The target is the bacterial ribonuclease VapC.

Target sequence: MSRLLVDTGPLVAWLDRRDQDHARVTAFLTEFRGRLSTTWPVLTEVCHLIPSHLVPRFLRWAAVAVEVHDLPATALADIAARIEKYHDLPMDLADASLVWLADRTGATDILTLDKRDFGVYRLSGGQRFHNVLASA

Starting binder sequence: LSPPVRRLKKFTQKVIKQVKKALKKYPNDKRLQDMLADLEEALRIILRLEREGRDLNHQKFAFYLDMVKEDEKIVKKY

Predicted structure:
């Protein structure tokens, strides 16, 4: 079973039929058979960006369909350092949490609509993210 | 389609009929309009997969099942 990291953008697009990327993300998720993984900062950002009446539905879905990872307090120094490293290409907390999760799990496949930023970020060992939407 | 997805297809069709009936009484209700659009998108995807001899993955199944259940509860209050 392959693990796929998922960013805020695709989840918001998937949940909004009128989003310009809705069809593309929906098509990908219809074919995908592995396990989606993400972090609480990403979920929080999704809940902030979608209509409030959809939040309970999103959370119920995530509870059964997504492996959700906490950020432990011991990770905060590493995350602060990563955000400082990318000050010229701003890395928000949600982005930084996904880089942290990639380091923790070894997962490098990511579903993101942000081609530029995740193309620049690197894991601790220098590995690159593979954006599953990039070659489409 | 697998048996659970065939049941979801039929359930979706049932709730679409209920929402269309409610829309005859309340044709400008935005919540009913959005519900119908979302339900019809789900059905269109299921029907396409059926034509292609394919099944709906568990992420989309869980999402559509929850959506149709909630929409049924809402439309019953109309």
């Amino acid at each position: 079973m392959s693990r796929l990291l998922v960013d805020t953008g695709p989840l918001v697009a998937w949940l909004d039929r009128r989003d310009q990327d809705h069809a593309r993300v929906t098509a990908f998720l219809t074919e995908f058979r592995g396990r989606l993984s993400t972090t609480w900062p990403v979920l929080t950002e999704v809940c902030h960006l979608i209509p409030s009446h959809l939040v309970p539905r999103f959370l119920r879905w995530a509870a059964v369909a997504v492996e959700v990872h906490d950020l432990p307090a011991t990770a905060l120094a590493d995350i602060a350092a990563r955000i400082e490293k990318y000050h010229d290409l701003p890395m928000d907390l949600a982005d930084a949490s996904l880089v942290w999760l990639a380091d923790r799990t070894g997962a490098t496949d990511i579903l993101t609509l942000d081609k530029r930023d995740f193309g620049v970020y690197r894991l601790s060992g220098g590995q690159r993210f593979h954006n599953v939407l990039a070659s489409a | 389609l697998s048996p659970p997805v065939r049941r979801l297809k039929k359930f979706t069709q049932k709730v679409i009929k209920q929402v269309k009936k409610a829309l005859k009484k309340y044709p400008n209700d935005k919540r009913l309009q959005d519900m119908l659009a979302d339900l019809e998108e789900a059905l269109r995807i299921i029907l396409r997969l059926e034509r292609e001899g394919r099944d709906l993955n568990h992420q989309k199944f869980a999402f559509y099942l929850d959506m149709v259940k909630e929409d049924e509860k809402i439309v019953k209050k109309y």

All structures and binding outcomes here come from computer predictions, and none has been measured.

## Asp55Gln

Q: The binder's Asp55 lies in a loop, where its backbone hydrogen-bonds to the target's Arg33. What does Asp55Gln do?

A: The mutation is predicted to be harmful, so the starting design remains the template, the best design so far. The variant cannot be placed reliably on the target. Glutamine has the same backbone groups, so the original contact does not explain the loss.

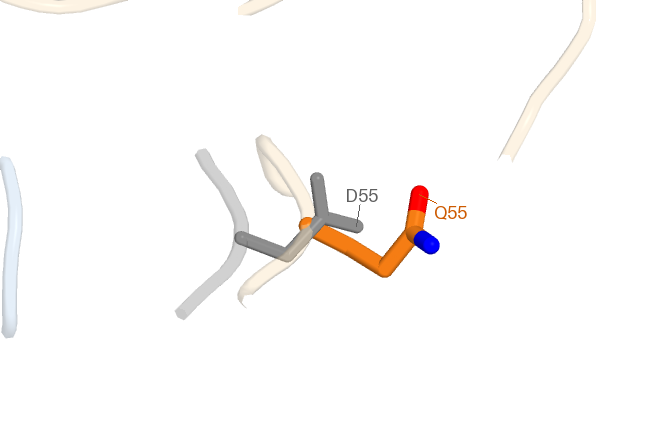
Asp55Gln, with no target residue near enough to draw; close-ups show the old side chain in gray, the new one in orange and target residues in blue. Throughout, dashed lines are the polar contacts of just the one model drawn; the description keeps to bonds found in a majority of the models.

## Glu70Leu

Q: Glu70, in the binder's third helix, forms salt bridges with the target's Arg57 and Arg60. How does Glu70Leu fare?

A: It is predicted to diminish binding, and the template stays. No dependable bound arrangement emerges. Leucine's side chain offers neither charge nor hydrogen bonds, which probably makes it a poor neighbor for arginines.

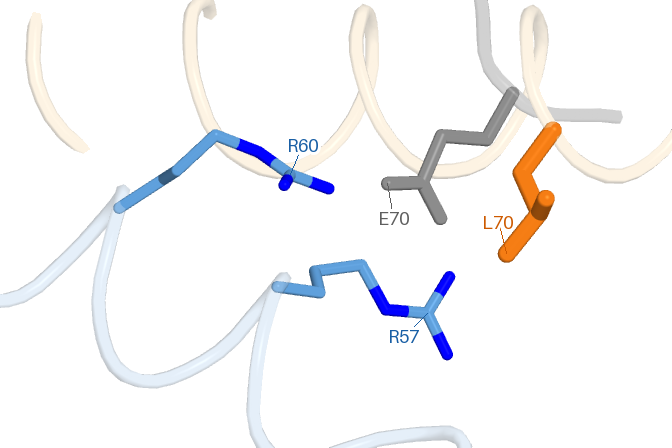
Glu70Leu beside the target's Arg57 and Arg60.

## Phe63Tyr

Q: Phe63, in the binder's third helix, rests against the target's Trp14, Leu15, Arg57 and Trp61. What comes of adding a hydroxyl with Phe63Tyr?

A: The result is a large predicted gain, and this variant becomes the template. Tyrosine keeps the same partners, while the binder's Lys60 now touches the target's Leu29. A ring with a polar tip may suit this partly greasy, partly charged site, though the contacts hardly account for so large a gain.

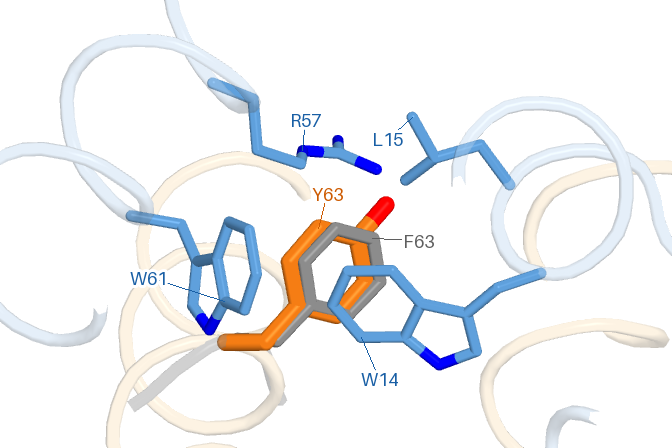
Phe63Tyr with the target's Trp14, Leu15, Arg57 and Trp61.

## Ala62Val

Q: Ala62, in the binder's third helix, only grazes the target's Trp61 and Val64. What is the effect of Ala62Val?

A: Predicted binding is about the same, so alanine stays. Valine settles against the target's Val64, and the binder's Asp66 leans on the target's Arg57, but the binder's Lys60 leaves the target's Leu29. These shifts may cancel out.

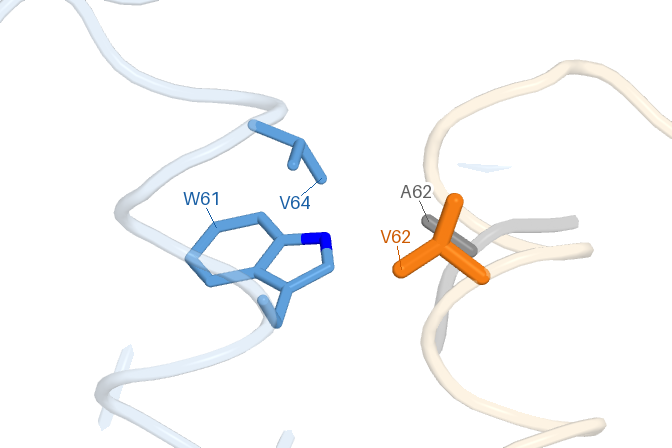
Ala62Val near the target's Trp61 and Val64.

## Gln59Leu

Q: The binder's Gln59, early in the third helix, hydrogen-bonds to the backbone of the target's Gly34 and touches its Ala65. Its own backbone bonds to the target's Trp61. What happens with Gln59Leu?

A: This mutation is predicted to boost binding and is carried forward. Leucine gives up the Gly34 bond, keeps the Trp61 bond and nestles against the target's Phe32, Leu36 and Ala65. The binder's Lys60 also reaches the target's Thr30. Covering this hydrophobic patch seems to be worth more than the lost hydrogen bond.

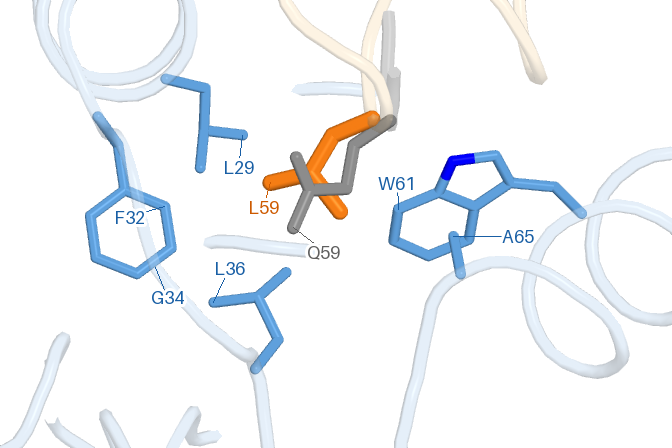
Gln59Leu among the target's Leu29, Phe32, Gly34, Leu36, Trp61 and Ala65.

## Arg54Glu

Q: Arg54, in a binder loop, forms a salt bridge with the target's Glu31. What does reversing its charge with Arg54Glu do?

A: The reversal is predicted to be harmless but brings no gain, so it is set aside. Glutamate only brushes the target's Arg33, and the binder's Lys60 loses a hydrogen bond to the target's Thr30. The salt bridge apparently contributes little.

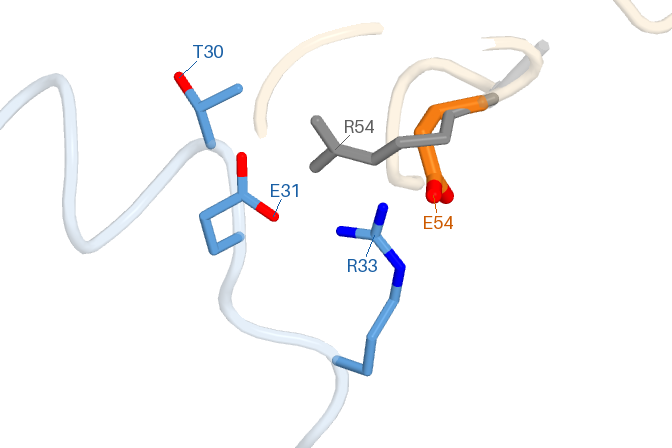
Arg54Glu with the target's Thr30, Glu31 and Arg33.

## Leu1Met

Q: Leu1, at the binder's amino terminus, has no lasting contact with the target. How does Leu1Met turn out?

A: It is predicted to be helpful, and the variant becomes the template. Methionine makes no lasting contact either, so the interface offers no explanation for the gain.

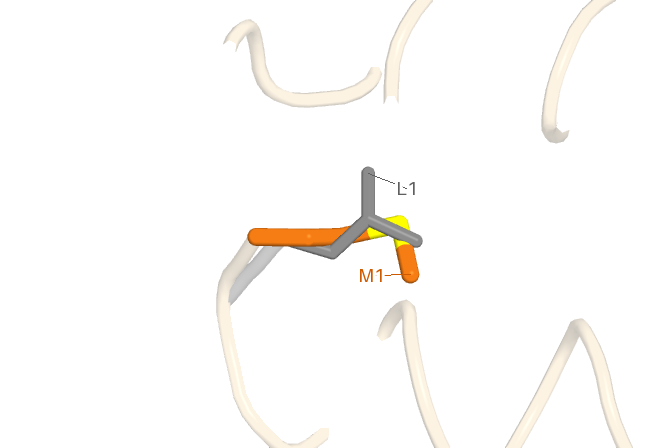
Leu1Met, with no target residue close enough to be shown.

## Glu70Leu on the current template

Q: The binder now carries Leu1Met/Gln59Leu/Phe63Tyr, and its Glu70 still forms salt bridges with the target's Arg57 and Arg60. What does Glu70Leu do in this setting?

A: The outcome is a large predicted loss, and glutamate is retained. Leucine makes only glancing contact with the target's Arg60, and the binder's Lys60 slips off the target's Thr30. As before, the likely trouble is a nonpolar side chain facing charged groups that favor a polar partner.

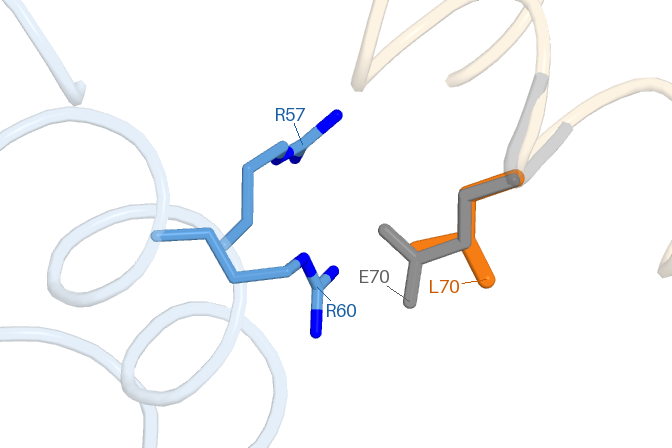
Glu70Leu next to the target's Arg57 and Arg60.

## Lys60Leu

Q: Lys60, in the binder's third helix, lies against the target's Leu29 and Thr30 and hydrogen-bonds to the latter. What follows from Lys60Leu?

A: Predicted binding rises sharply, making this variant the template. Leucine loses the hydrogen bond but contacts the target's Trp14 as well as Leu29 and Thr30. It probably fits this largely nonpolar surface better than lysine, whose charge is costly to shield from water.

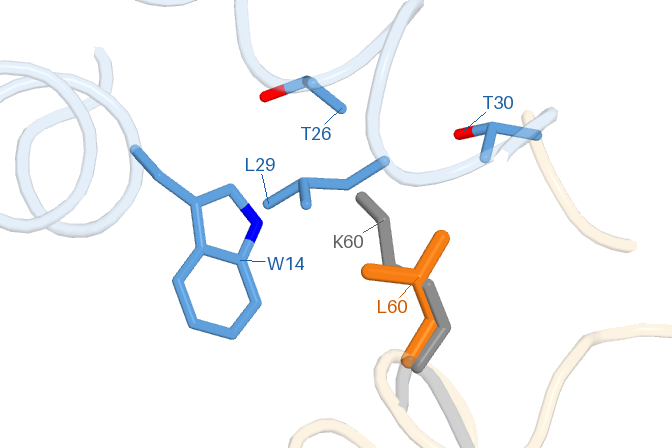
Lys60Leu with the target's Trp14, Thr26, Leu29 and Thr30.

## Asp66Glu

Q: Asp66, in the binder's third helix, makes a salt bridge with the target's Arg60. What does lengthening it with Asp66Glu do?

A: The mutation is predicted to be neutral and is not kept. Glutamate preserves the bridge and lies along the same arginine. The target's Arg57 gains a hydrogen bond from the binder's Tyr63 and closer contact with the binder's Glu70. Either acid seems able to supply the charge.

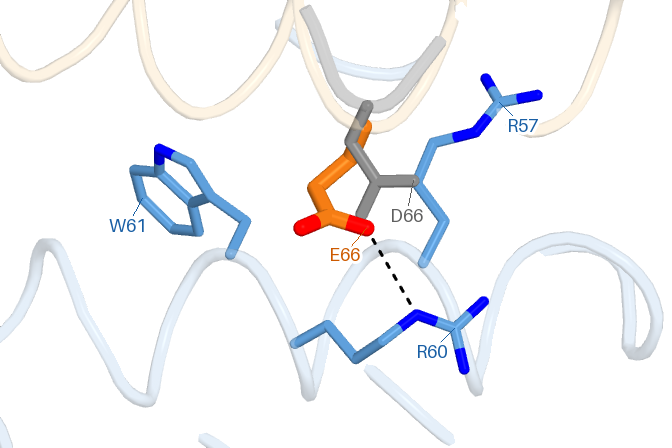
Asp66Glu near the target's Arg57, Arg60 and Trp61.

## Arg54Gln

Q: The binder's Arg54 pairs with the target's Glu31 but also sits near the like charge of the target's Arg33. How does Arg54Gln compare?

A: There is no real change in predicted binding, and the template stands. Glutamine just skims the target's Glu31, and the binder's Glu52 comes close to that same acid. Removing an attraction and a repulsion together may leave little net effect.

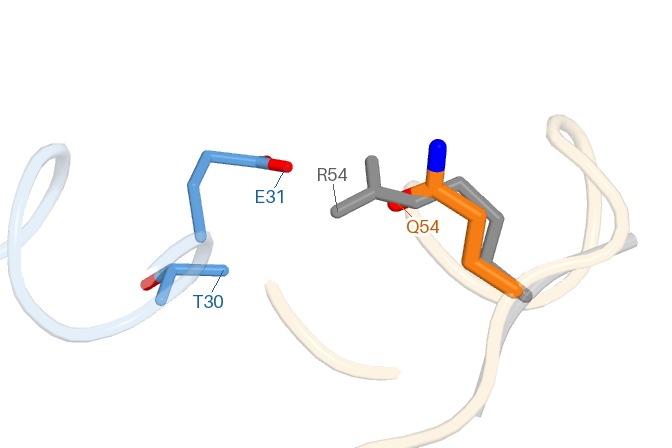
Arg54Gln beside the target's Thr30 and Glu31.

## Arg54Tyr

Q: What if Arg54Tyr puts a ring in place of the binder's Arg54, which bridges to the target's Glu31 and neighbors its Arg33?

A: This is predicted to be harmless, with no benefit, and arginine stays. Tyrosine finds no stable partner on the target, again suggesting that the interface depends little on this side chain.

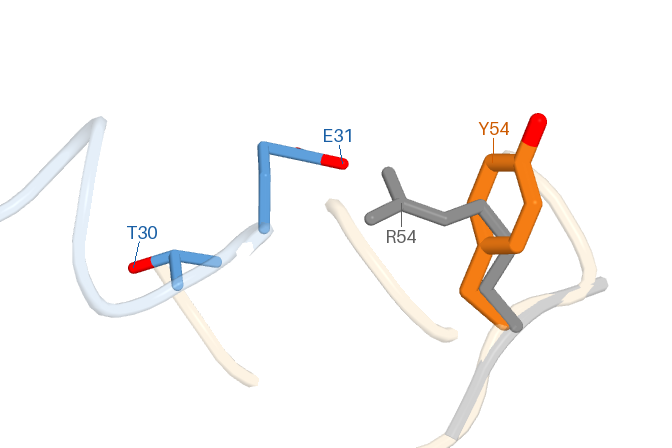
Arg54Tyr near the target's Thr30 and Glu31.

## Leu59Val

Q: The binder's Leu59 touches the target's Phe32, Leu36 and Ala65, and its backbone hydrogen-bonds to the target's Trp61. What does the smaller side chain of Leu59Val do?

A: Predicted binding holds level, so leucine remains. Valine keeps the backbone bond and contacts the target's Phe32, Leu36 and Trp61, though no longer Ala65. Hydrophobic character appears to matter more here than exact shape.

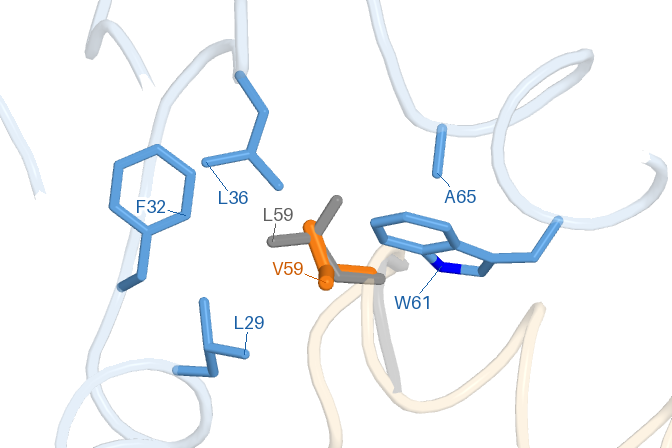
Leu59Val among the target's Leu29, Phe32, Leu36, Trp61 and Ala65.

## Asn57Phe

Q: Asn57, in the loop before the binder's third helix, hydrogen-bonds to the backbone of the target's Leu29, Thr30 and Phe32. What is the result of Asn57Phe?

A: It is a predicted loss, and the mutation is dropped. Phenylalanine holds no consistent contact, and the binder's Leu49 leaves the target's Thr30. The binder's Arg54 and His58 now bond to that threonine's backbone, and Arg54 touches the target's Arg33. These contacts apparently cannot replace the small amide, whose hydrogen bonds a phenyl ring cannot reproduce.

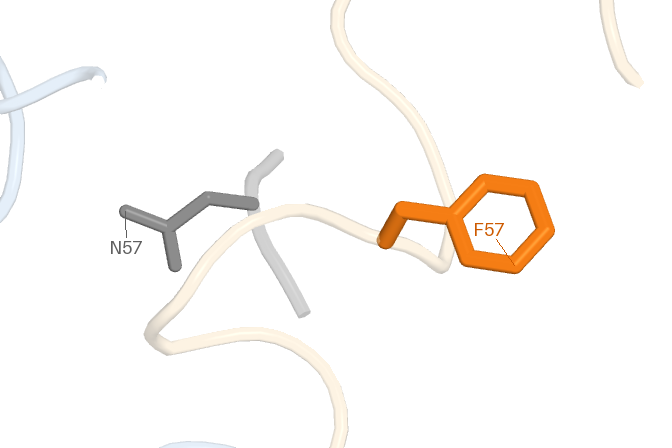
Asn57Phe, with the old binder overlaid on the new pose and no target residue near enough to draw.

## Glu70Thr

Q: The binder's Glu70 has salt bridges to the target's Arg57 and Arg60. How does Glu70Thr fare?

A: The mutation is predicted to be harmless, though no better, so the template is unchanged. Threonine loses the bridges but hydrogen-bonds to the target's Arg57. Together with the leucine variants, which were built on earlier templates, this suggests that the position needs a polar group more than a full charge.

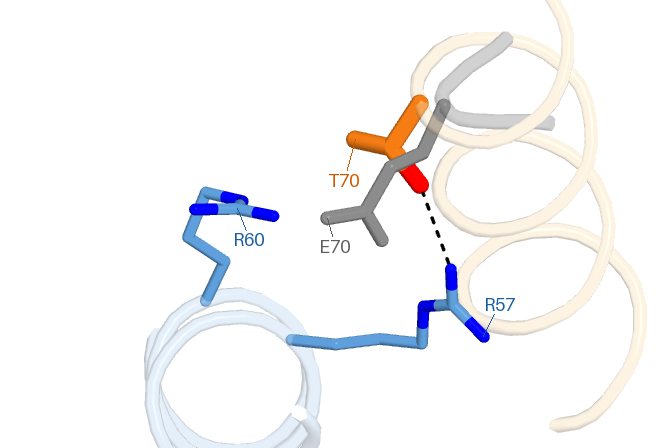
Glu70Thr with the target's Arg57 and Arg60.

## Tyr64Asn

Q: Tyr64, in the binder's third helix, lightly touches the target's Thr26. What does Tyr64Asn do?

A: It makes little difference to predicted binding and is not adopted. Asparagine has no persistent target contact, and the binder's Arg54 is no longer close to the target's Arg33. The ring probably adds little to the interface.

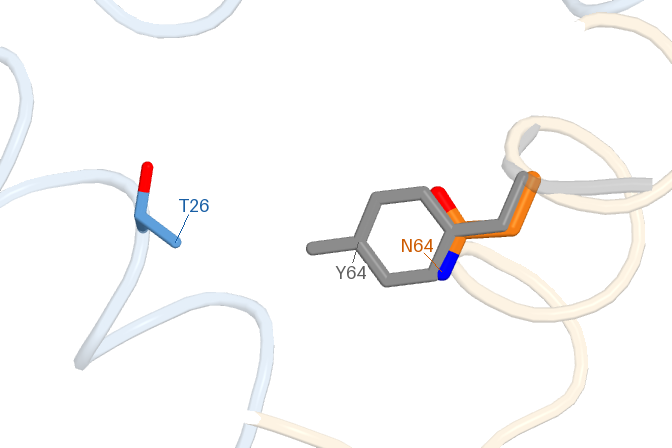
Tyr64Asn near the target's Thr26.

## Arg54Val

Q: The binder's Arg54 sits by the target's Glu31, which attracts it, and Arg33, which repels it. What comes of Arg54Val?

A: Neither gain nor loss is predicted, and the template stays. Valine grazes the target's Arg33, which also meets the binder's Asn57 and the backbone of its Asp55. The binder's Asn57 loses its bond to the target's Thr30, and the binder's Glu52 nears the target's Glu31. The loop seems able to adjust at little cost.

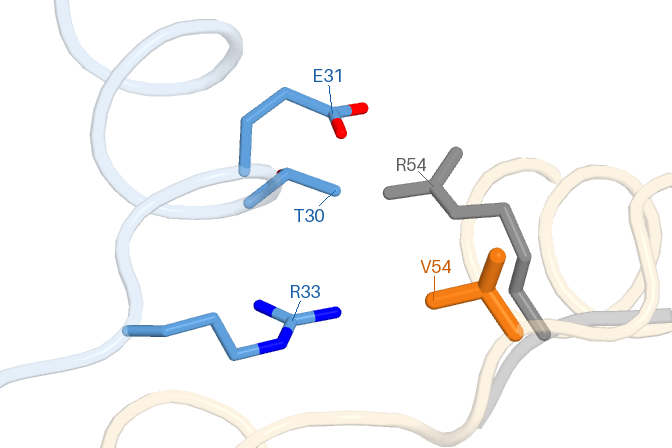
Arg54Val with the target's Thr30, Glu31 and Arg33.

## Arg31Gln

Q: Arg31, in the binder's second helix, makes faint contact with the target's His53. What is the effect of Arg31Gln?

A: The variant is predicted to bind about as well as the template and does not replace it. Glutamine has no regular target partner, so the original contact was probably incidental.

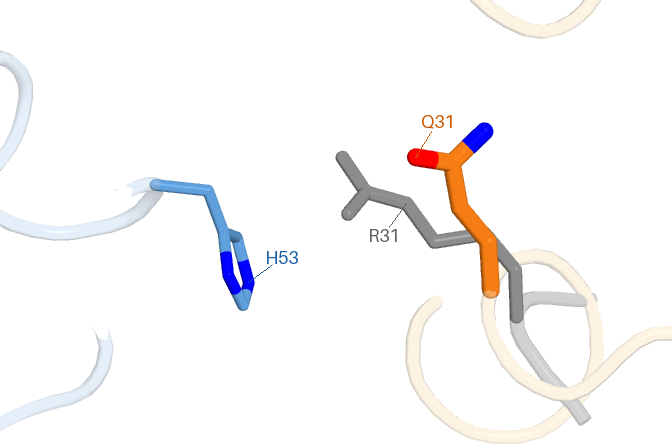
Arg31Gln near the target's His53.

## Arg48Asn

Q: Arg48, in the binder's second helix, brushes the target's Thr30 and Glu31. How does Arg48Asn turn out?

A: The mutation is predicted to be neutral and is left out. The shorter asparagine keeps no hold on the target, and so light a contact is probably easy to spare.

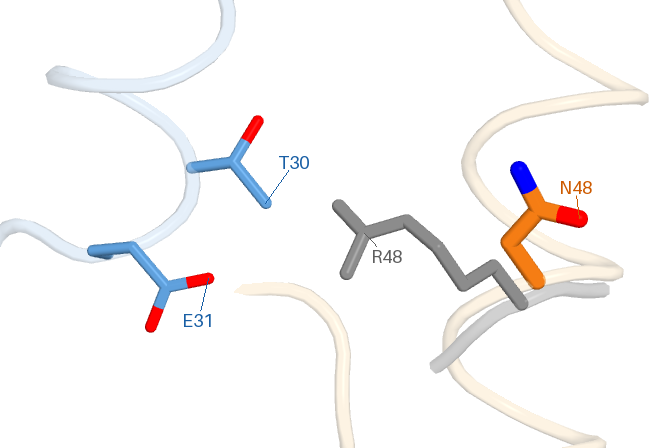
Arg48Asn beside the target's Thr30 and Glu31.

## The resulting design

The best design carries Leu1Met/Gln59Leu/Lys60Leu/Phe63Tyr. It is predicted to bind far better than the starting design, and its interface is modelled with confidence.

Final binder sequence: MSPPVRRLKKFTQKVIKQVKKALKKYPNDKRLQDMLADLEEALRIILRLEREGRDLNHLLFAYYLDMVKEDEKIVKKY

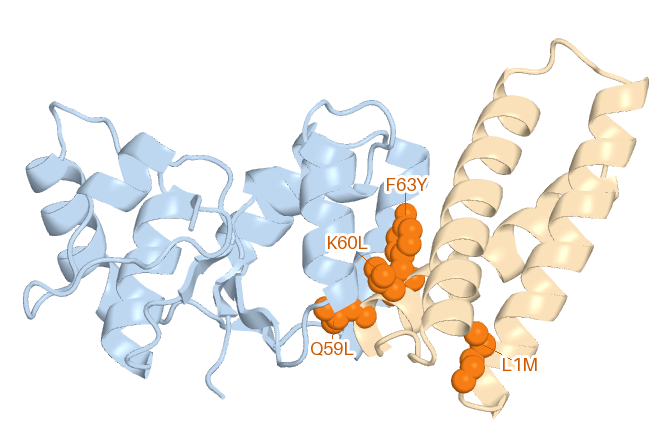
The whole final complex, with the target in pale blue, the binder in pale orange and side chains that differ from the start as orange spheres.

## What VapC wants from a binder

The predictions favor a hydrophobic center on the binder's third helix. Position 59 suits leucine or valine, facing the target's Phe32 and Leu36. Position 60 does much better with leucine than lysine against the target's Trp14, Leu29 and Thr30. At position 63, tyrosine is strongly favored over phenylalanine beside the target's Trp14, Leu15, Arg57 and Trp61.

Around this center, the predictions favor polar partners. The binder's Asn57 engages the target's backbone from Leu29 to Phe32. The binder's Asp66, Glu70 and Asp71 face the target's Arg57 and Arg60, with glutamate tolerated at 66 and threonine at 70. In the second helix, the binder's Asp34, Asp38 and Glu41 meet the target's Arg17, Arg18 and His22, although no variant tests their importance.

The choices to avoid are leucine at binder position 70, phenylalanine at 57 and, on the evidence of the starting design, glutamine at 55. Binder position 54 accepts very different side chains, and the mutations tried at 31, 48, 62 and 64 leave predicted binding about the same. Methionine is favored at position 1, for reasons the contacts do not reveal.